# Design review: an antibody Fv against a Rickettsiales ribonuclease P protein

The target was the ribonuclease P protein component from an unclassified Rickettsiales: MSLNKIKKNSDYALVFKHGKYLNLESFTIQYYNKTSTNLHKSTRFGIIASRKVGNSIKRNLAKRRIRALIVSLQSLFQNGYDYILIAKKKVIDMKFDCLSLELSNGLKKIKLIEK

The starting binder was an antibody Fv: VH: DVQLQESGPSLVKPSQTLSLTCSVTGDDISYFFMSWIRKFPGNRLEYMGYVTLDMYTNYNPSLKSRISITRDTSKNQYYLDLNSVTTEDTATYYCANTQTGYWGQGTLVTVSA VL: DIVLTQSPATLSVTPGNSVSLSCRASQSKGDRYHWYQQKSHESPRLLIKFADERASGIPSRFSGSGSGTDFTLSINSVETEDFGMYFCQQDSLGLDTFGGGTKLEIK

The site comprised a target helix carrying Ala13, Phe16, Lys17 and His18, and neighbouring strands carrying Tyr21, Gln30 and Ile86. VH initially reached both helix and strands, while VL met the helix around Leu14, Lys17 and His18.

Binder residues are marked VH or VL, and unmarked residues are the target's; numbering is sequential along each chain. All structures and binding outcomes were predictions, with no experimental measurements behind them.

## Variant 1: VH p.Tyr50Gln and VH p.Tyr56Met

In CDR-H2, VH Tyr50 had rested against Lys17, and VH Tyr56 against Asn9, Ser10 and Ala13. With both swaps introduced, the predicted verdict for binding was impairment, so the starting design remained the parent sequence.

The variant could not be placed reliably on the target. Losing two aromatic surfaces along the helix may have hurt, but no contacts were available to check this.

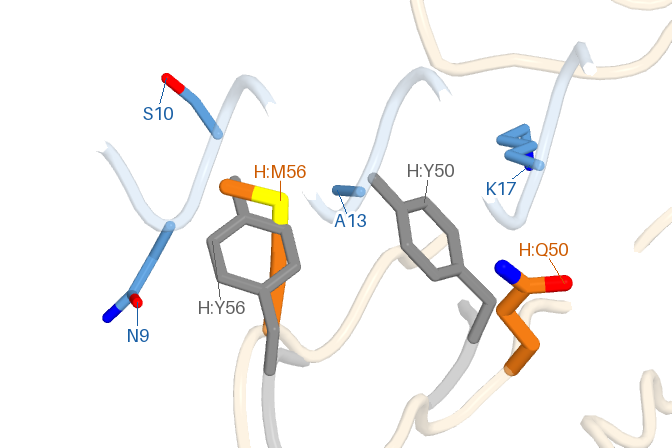
VH p.Tyr50Gln and VH p.Tyr56Met, with old side chains gray, new ones orange, and target Asn9, Ser10, Ala13 and Lys17 blue. Here and below, any dashes link polar atoms that lie close in one sampled model; the text follows the consensus of the predictions, so the two can differ.

## Variant 2: VH p.Tyr31Ile and VH p.Asp54Asn

VH Tyr31 in CDR-H1 had touched Ile86 and Lys88 and hydrogen-bonded through its backbone to Gln30; VH Asp54 in CDR-H2 had no stable partner. The modelled complex bound far more tightly than that of the parent sequence, and both swaps were carried forward.

The pose shifted. VH Ile31 made no lasting contact, whereas VH Asn54 hydrogen-bonded to the Asn9 backbone and lay against Phe16. VH Phe32 gained Phe16, Gln30 and Ile86, although VH Tyr56 lost Asn9 and VL Ser92 lost its bond to Lys17. Better burial of Phe16 may explain the gain, which could not be assigned to either swap alone.

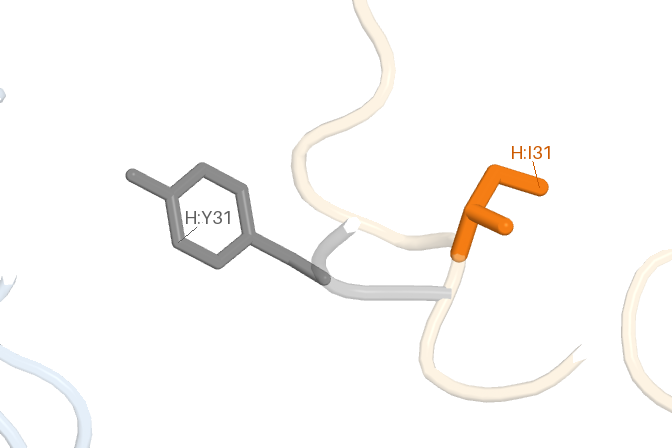
VH p.Tyr31Ile, with the old binder laid onto the new pose and no target residue near enough to draw.

## Variant 3: VH p.Ser30Ile and VH p.Leu53Tyr

In the shifted pose, VH Ser30 had touched Tyr21 and hydrogen-bonded to Asn23, while VH Leu53 met Phe16. The pair appeared to boost predicted binding and joined the parent sequence.

VH Tyr53 reached both Phe16 and Ile48. VH Ile30 found no steady partner, and VH Phe32 lost Tyr21. The larger ring plausibly covered more hydrophobic surface, though its contribution was not isolated.

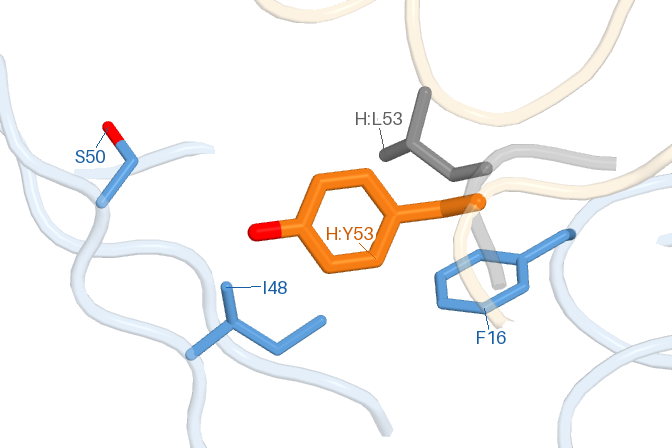
VH p.Leu53Tyr with target Phe16, Ile48 and Ser50.

## Variant 4: VH p.Thr100Asp

VH Thr100 in CDR-H3 had leaned on Tyr21. The sequence containing the swap was predicted to bind about as tightly as before, and it was not adopted.

VH Asp100 kept that contact and added a hydrogen bond to Tyr21, which VH Phe32 also regained. The cost of stripping water from a carboxylate may have cancelled these gains.

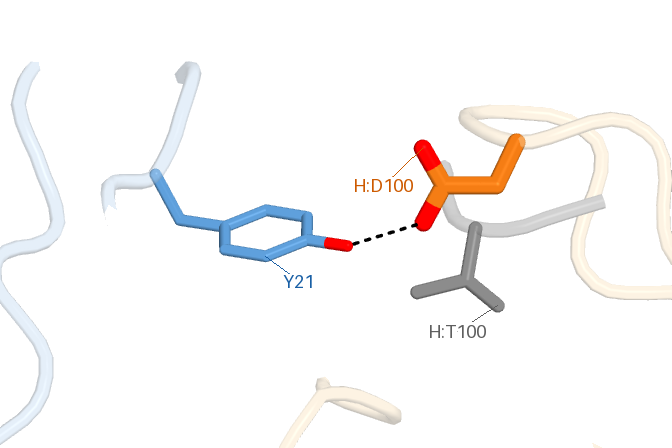
VH p.Thr100Asp with target Tyr21.

## Variant 5: VH p.Thr98Ser and VH p.Thr100Ile

VH Thr98 had only grazed Lys17, and VH Thr100 lay against Tyr21. With these swaps, the computed verdict was essentially no change in binding, and the parent sequence stood.

Both contacts persisted, and VH Gln99 gained a hydrogen bond to the Phe16 backbone. Neither position seemed to need threonine specifically.

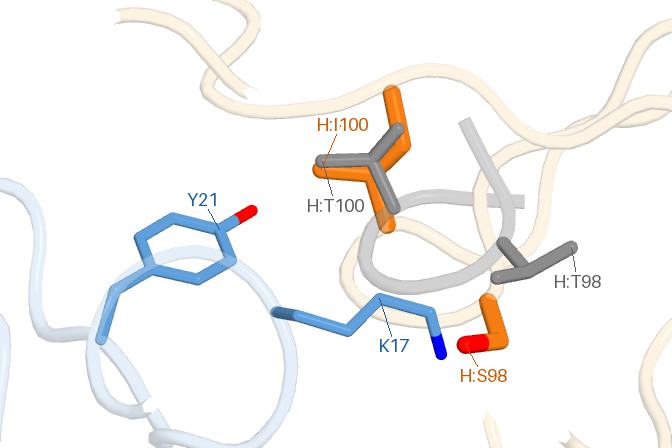
VH p.Thr98Ser and VH p.Thr100Ile with target Lys17 and Tyr21.

## Variant 6: VH p.Asn54Phe and VL p.Arg32Met

VH Asn54 had bonded to the Asn9 backbone and touched Phe16; VL Arg32 in CDR-L1 had lain against His18 and bonded to its backbone. The resulting complex was predicted to be about as tight as that of the parent sequence, which was retained.

VH Phe54 contacted Tyr12, Phe16 and Ile48, and VL Met32 stayed against His18. Hydrogen bonds to Asn9 and His18 disappeared, while salt bridges joined VL Glu53 to Lys20 and VL Asp91 to Lys17. New packing and charge pairing probably offset the lost bonds.

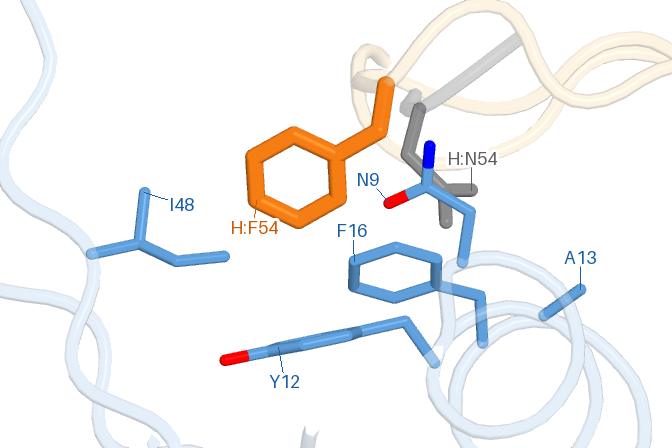
VH p.Asn54Phe with target Asn9, Tyr12, Ala13, Phe16 and Ile48.

## Variant 7: VH p.Tyr56Thr and VL p.Asp96Asn

VH Tyr56 had covered Ser10 and Ala13, and VL Asp96 in CDR-L3 had formed a salt bridge with Lys17. In the computation, the swaps appeared to compromise binding, and they were dropped.

VH Thr56 reached only Ala13, and neutral VL Asn96 offered Lys17 just a hydrogen bond. Either loss could have been responsible; new salt bridges from VL Glu53 and VL Asp91 evidently did not compensate.

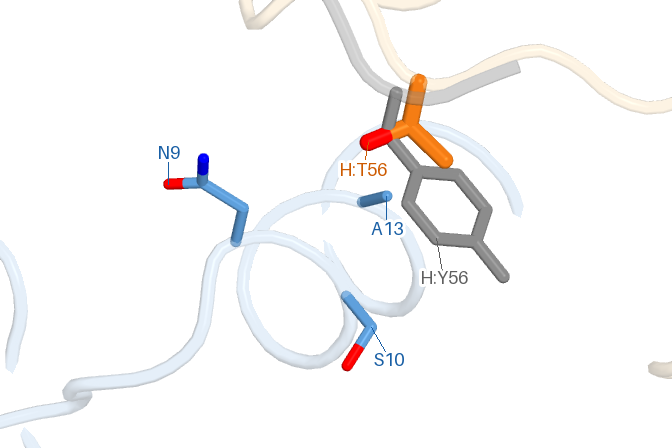
VH p.Tyr56Thr with target Asn9, Ser10 and Ala13.

## Variant 8: VH p.Thr52Ile and VL p.Leu93Lys

VH Thr52 had sat against Ala13 and Phe16, while VL Leu93 brushed Leu14, His18 and Tyr32. The sequence containing both swaps bound more loosely in the model and was set aside.

VH Ile52 kept the same partners, but VH Asn54 lost both its Asn9 backbone bond and its Phe16 contact. VL Lys93 engaged nothing consistently. The bulkier isoleucine may have displaced its neighbour, or lysine may have suited the Leu14 surface poorly.

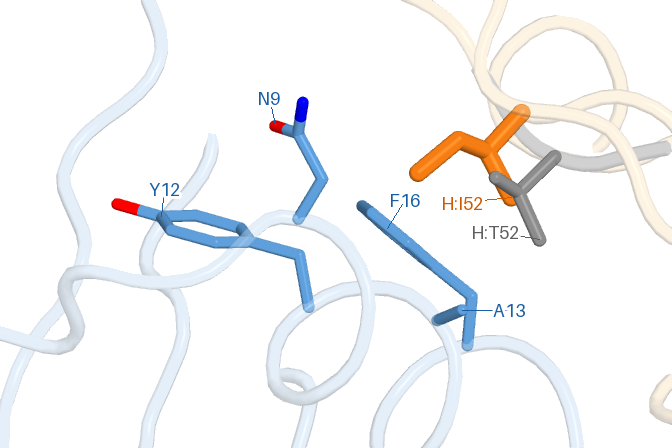
VH p.Thr52Ile with target Asn9, Tyr12, Ala13 and Phe16.

## Variant 9: VH p.Phe33Lys

VH Phe33 in CDR-H1 had flanked Lys17. With lysine introduced, the predicted verdict was a large impairment of binding, so phenylalanine stayed.

VH Lys33 still touched Lys17, but the salt bridge between VL Asp96 and Lys17 vanished, as did contacts from VH Gln99 to Tyr21 and VL Gly94 to His18. A positive charge at this spot likely repelled Lys17 and disrupted its pairing.

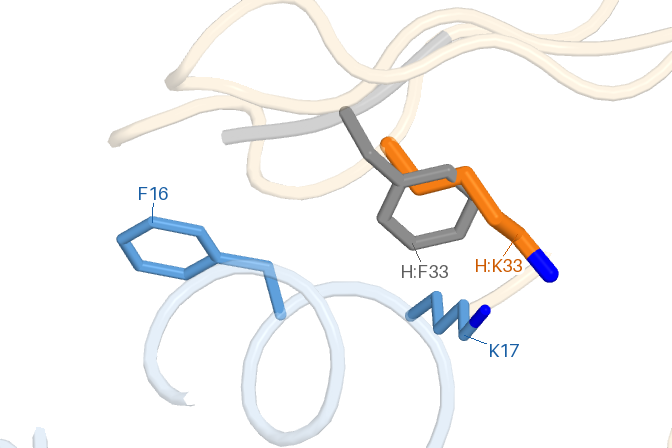
VH p.Phe33Lys with target Phe16 and Lys17.

## Variant 10: VH p.Ile29Leu and VH p.Tyr53Leu

VH Ile29 had lacked a stable contact, while VH Tyr53 spanned Phe16 and Ile48. The modelled complex held about as tightly as that of the parent sequence, and neither swap was kept.

VH Leu53 lost Ile48, but VH Leu29 and VH Phe32 both gained Tyr21. Either these changes balanced, or the tyrosine had contributed little in variant 3.

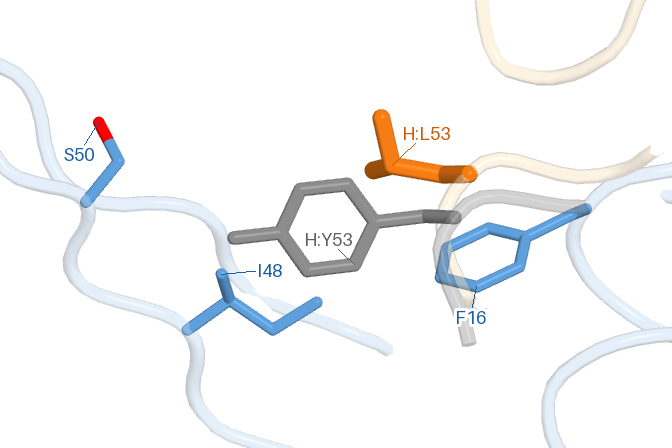
VH p.Tyr53Leu with target Phe16, Ile48 and Ser50.

## Variant 11: VL p.Asp96Phe

VL Asp96 had paired with the charge of Lys17. This swap appeared to compromise predicted binding severely and was discarded.

VL Phe96 lay against Lys17 and His18, but the salt bridge was gone, along with the backbone bond from VL Asp91 to His18. The ring probably left the lysine enclosed without its countercharge, consistent with the milder loss in variant 7, where asparagine preserved a hydrogen bond.

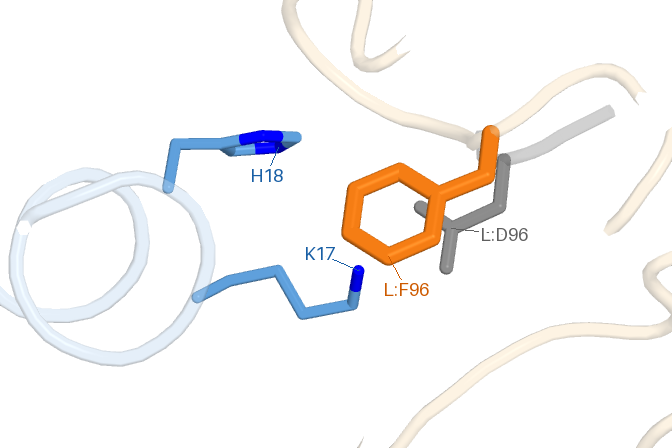
VL p.Asp96Phe with target Lys17 and His18.

## Variant 12: VH p.Tyr50Ala

VH Tyr50 had bordered Lys17. The sequence containing alanine was computed to bind more loosely, leaving the parent sequence unchanged.

VH Ala50 still touched Lys17, and VL Glu53 gained a salt bridge with Lys20, so the contacts alone did not explain the loss. A methyl group presumably shielded the lysine less well than a ring, which would also fit variant 1.

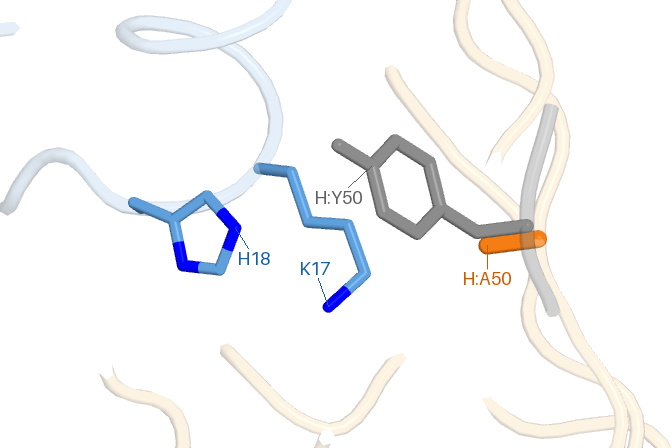
VH p.Tyr50Ala with target Lys17 and His18.

## Variant 13: VH p.Gln99Lys

VH Gln99 in CDR-H3 had bonded to the Gly19 backbone and touched Tyr21. With lysine introduced, the predicted verdict for binding was improvement, and the swap entered the parent sequence.

VH Lys99 hydrogen-bonded to Gln30 and the backbones of Val15, Phe16 and Gly19, while lying along Lys17, Gly19 and Tyr21. Its ammonium group likely capped the helix's C-terminal end, where exposed carbonyls favor a positive charge.

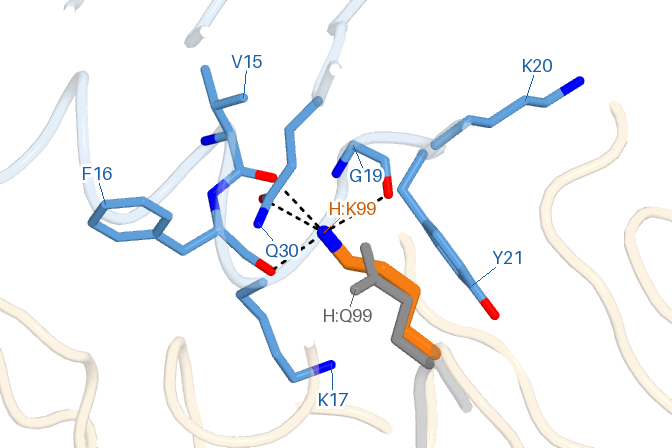
VH p.Gln99Lys with target Val15, Phe16, Lys17, Gly19, Lys20, Tyr21 and Gln30.

## Variant 14: VH p.Thr52Ile and VL p.Gly94Leu

VH Thr52 had contacted Ala13 and Phe16, and VL Gly94 had made a backbone hydrogen bond to His18. The complex was predicted to bind less tightly than that of the updated parent sequence, so both swaps were dropped.

VH Ile52 added Tyr12, but VH Asn54 again lost Phe16 and the Asn9 backbone, bonding to the Asn9 side chain instead. VL Leu94 lost His18 and merely skimmed Lys17. The echo of variant 8 suggested crowding in CDR-H2, although isoleucine was never tested there alone.

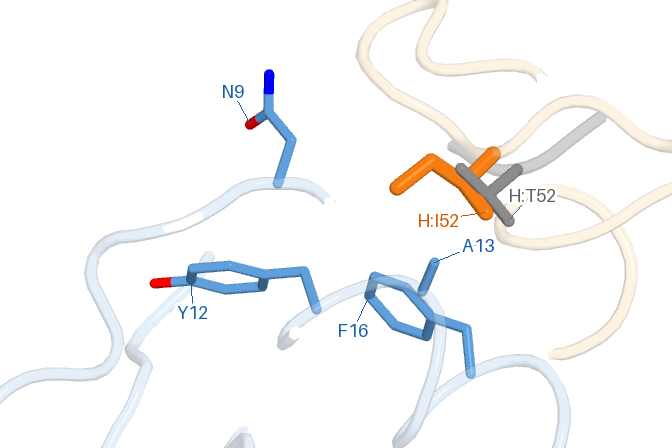
VH p.Thr52Ile with target Asn9, Tyr12, Ala13 and Phe16.

## Variant 15: VH p.Ile31Gly and VL p.Gly94Leu

VH Ile31 had no persistent partner, whereas VL Gly94 had bonded to His18. By prediction, the pair appeared to compromise binding, and it was not carried forward.

Neither new residue held a contact, though the VL Leu93 backbone picked up a bond to His18. Glycine may have allowed a CDR-L3 shape that leucine disfavored, or the new glycine may have loosened CDR-H1.

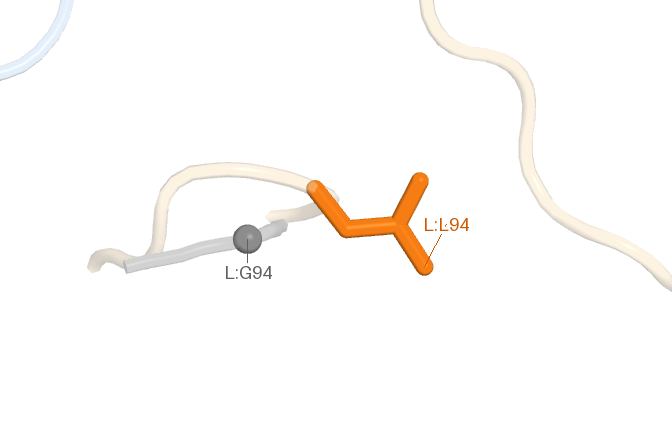
VL p.Gly94Leu, with no target residue near enough to draw.

## Variant 16: VH p.Asp27Tyr and VH p.Thr98Val

VH Asp27 had made no lasting contact, and VH Thr98 had grazed Lys17. The sequence containing these swaps was expected to bind more loosely, and the parent sequence stood.

VH Tyr27 brushed Asn23 and Lys88, VH Val98 still grazed Lys17, and VL Gly94 lost its His18 bond. These small changes gave no clear explanation.

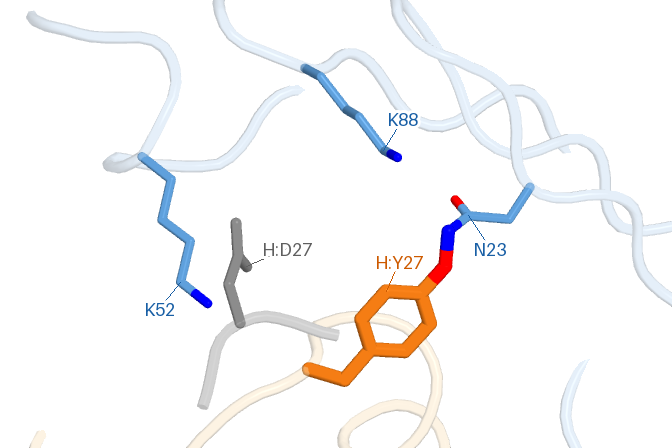
VH p.Asp27Tyr with target Asn23, Lys52 and Lys88.

## The best design and what the target favored

Variant 13 was the best overall: VH: DVQLQESGPSLVKPSQTLSLTCSVTGDDIIIFFMSWIRKFPGNRLEYMGYVTYNMYTNYNPSLKSRISITRDTSKNQYYLDLNSVTTEDTATYYCANTKTGYWGQGTLVTVSA VL: DIVLTQSPATLSVTPGNSVSLSCRASQSKGDRYHWYQQKSHESPRLLIKFADERASGIPSRFSGSGSGTDFTLSINSVETEDFGMYFCQQDSLGLDTFGGGTKLEIK

It combined p.Ser30Ile, p.Tyr31Ile, p.Leu53Tyr, p.Asp54Asn and p.Gln99Lys, all in VH. It was predicted to bind far better than the start, with a confidently modelled interface.

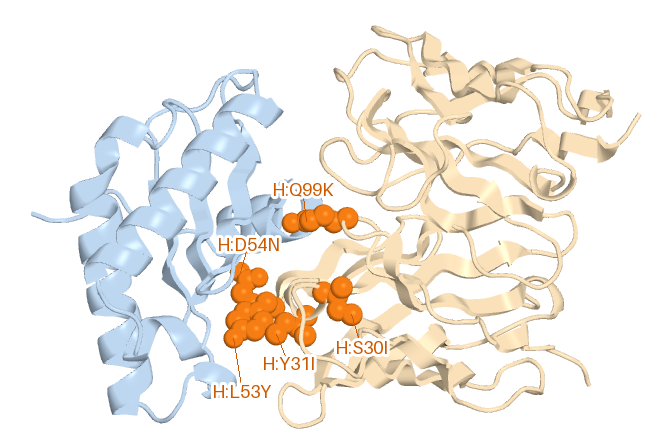
The final complex, with the target pale blue, the binder pale orange, and side chains differing from the start as orange spheres.

The predictions favored surrounding Lys17 with an acid at VL Asp96 and aromatic rings at VH Phe33 and VH Tyr50, and meeting the helix end with VH Lys99. Single swaps supported each of these choices. Paired swaps more tentatively favored covering Ala13, Phe16 and their neighbours with compact VH Thr52, VH Asn54 and the rings of VH Phe32, VH Tyr53 and VH Tyr56, while keeping VL Gly94 beside His18. VH position 100 tolerated charged or hydrophobic residues, and VH positions 53 and 54 accepted hydrophobic alternatives within pairs.

The predictions most strongly disfavored a positive charge at VH position 33 or a hydrophobic ring replacing VL Asp96. They also weighed against shrinking VH Tyr50 and, less certainly, against shrinking VH Tyr56 or enlarging VH Thr52 or VL Gly94.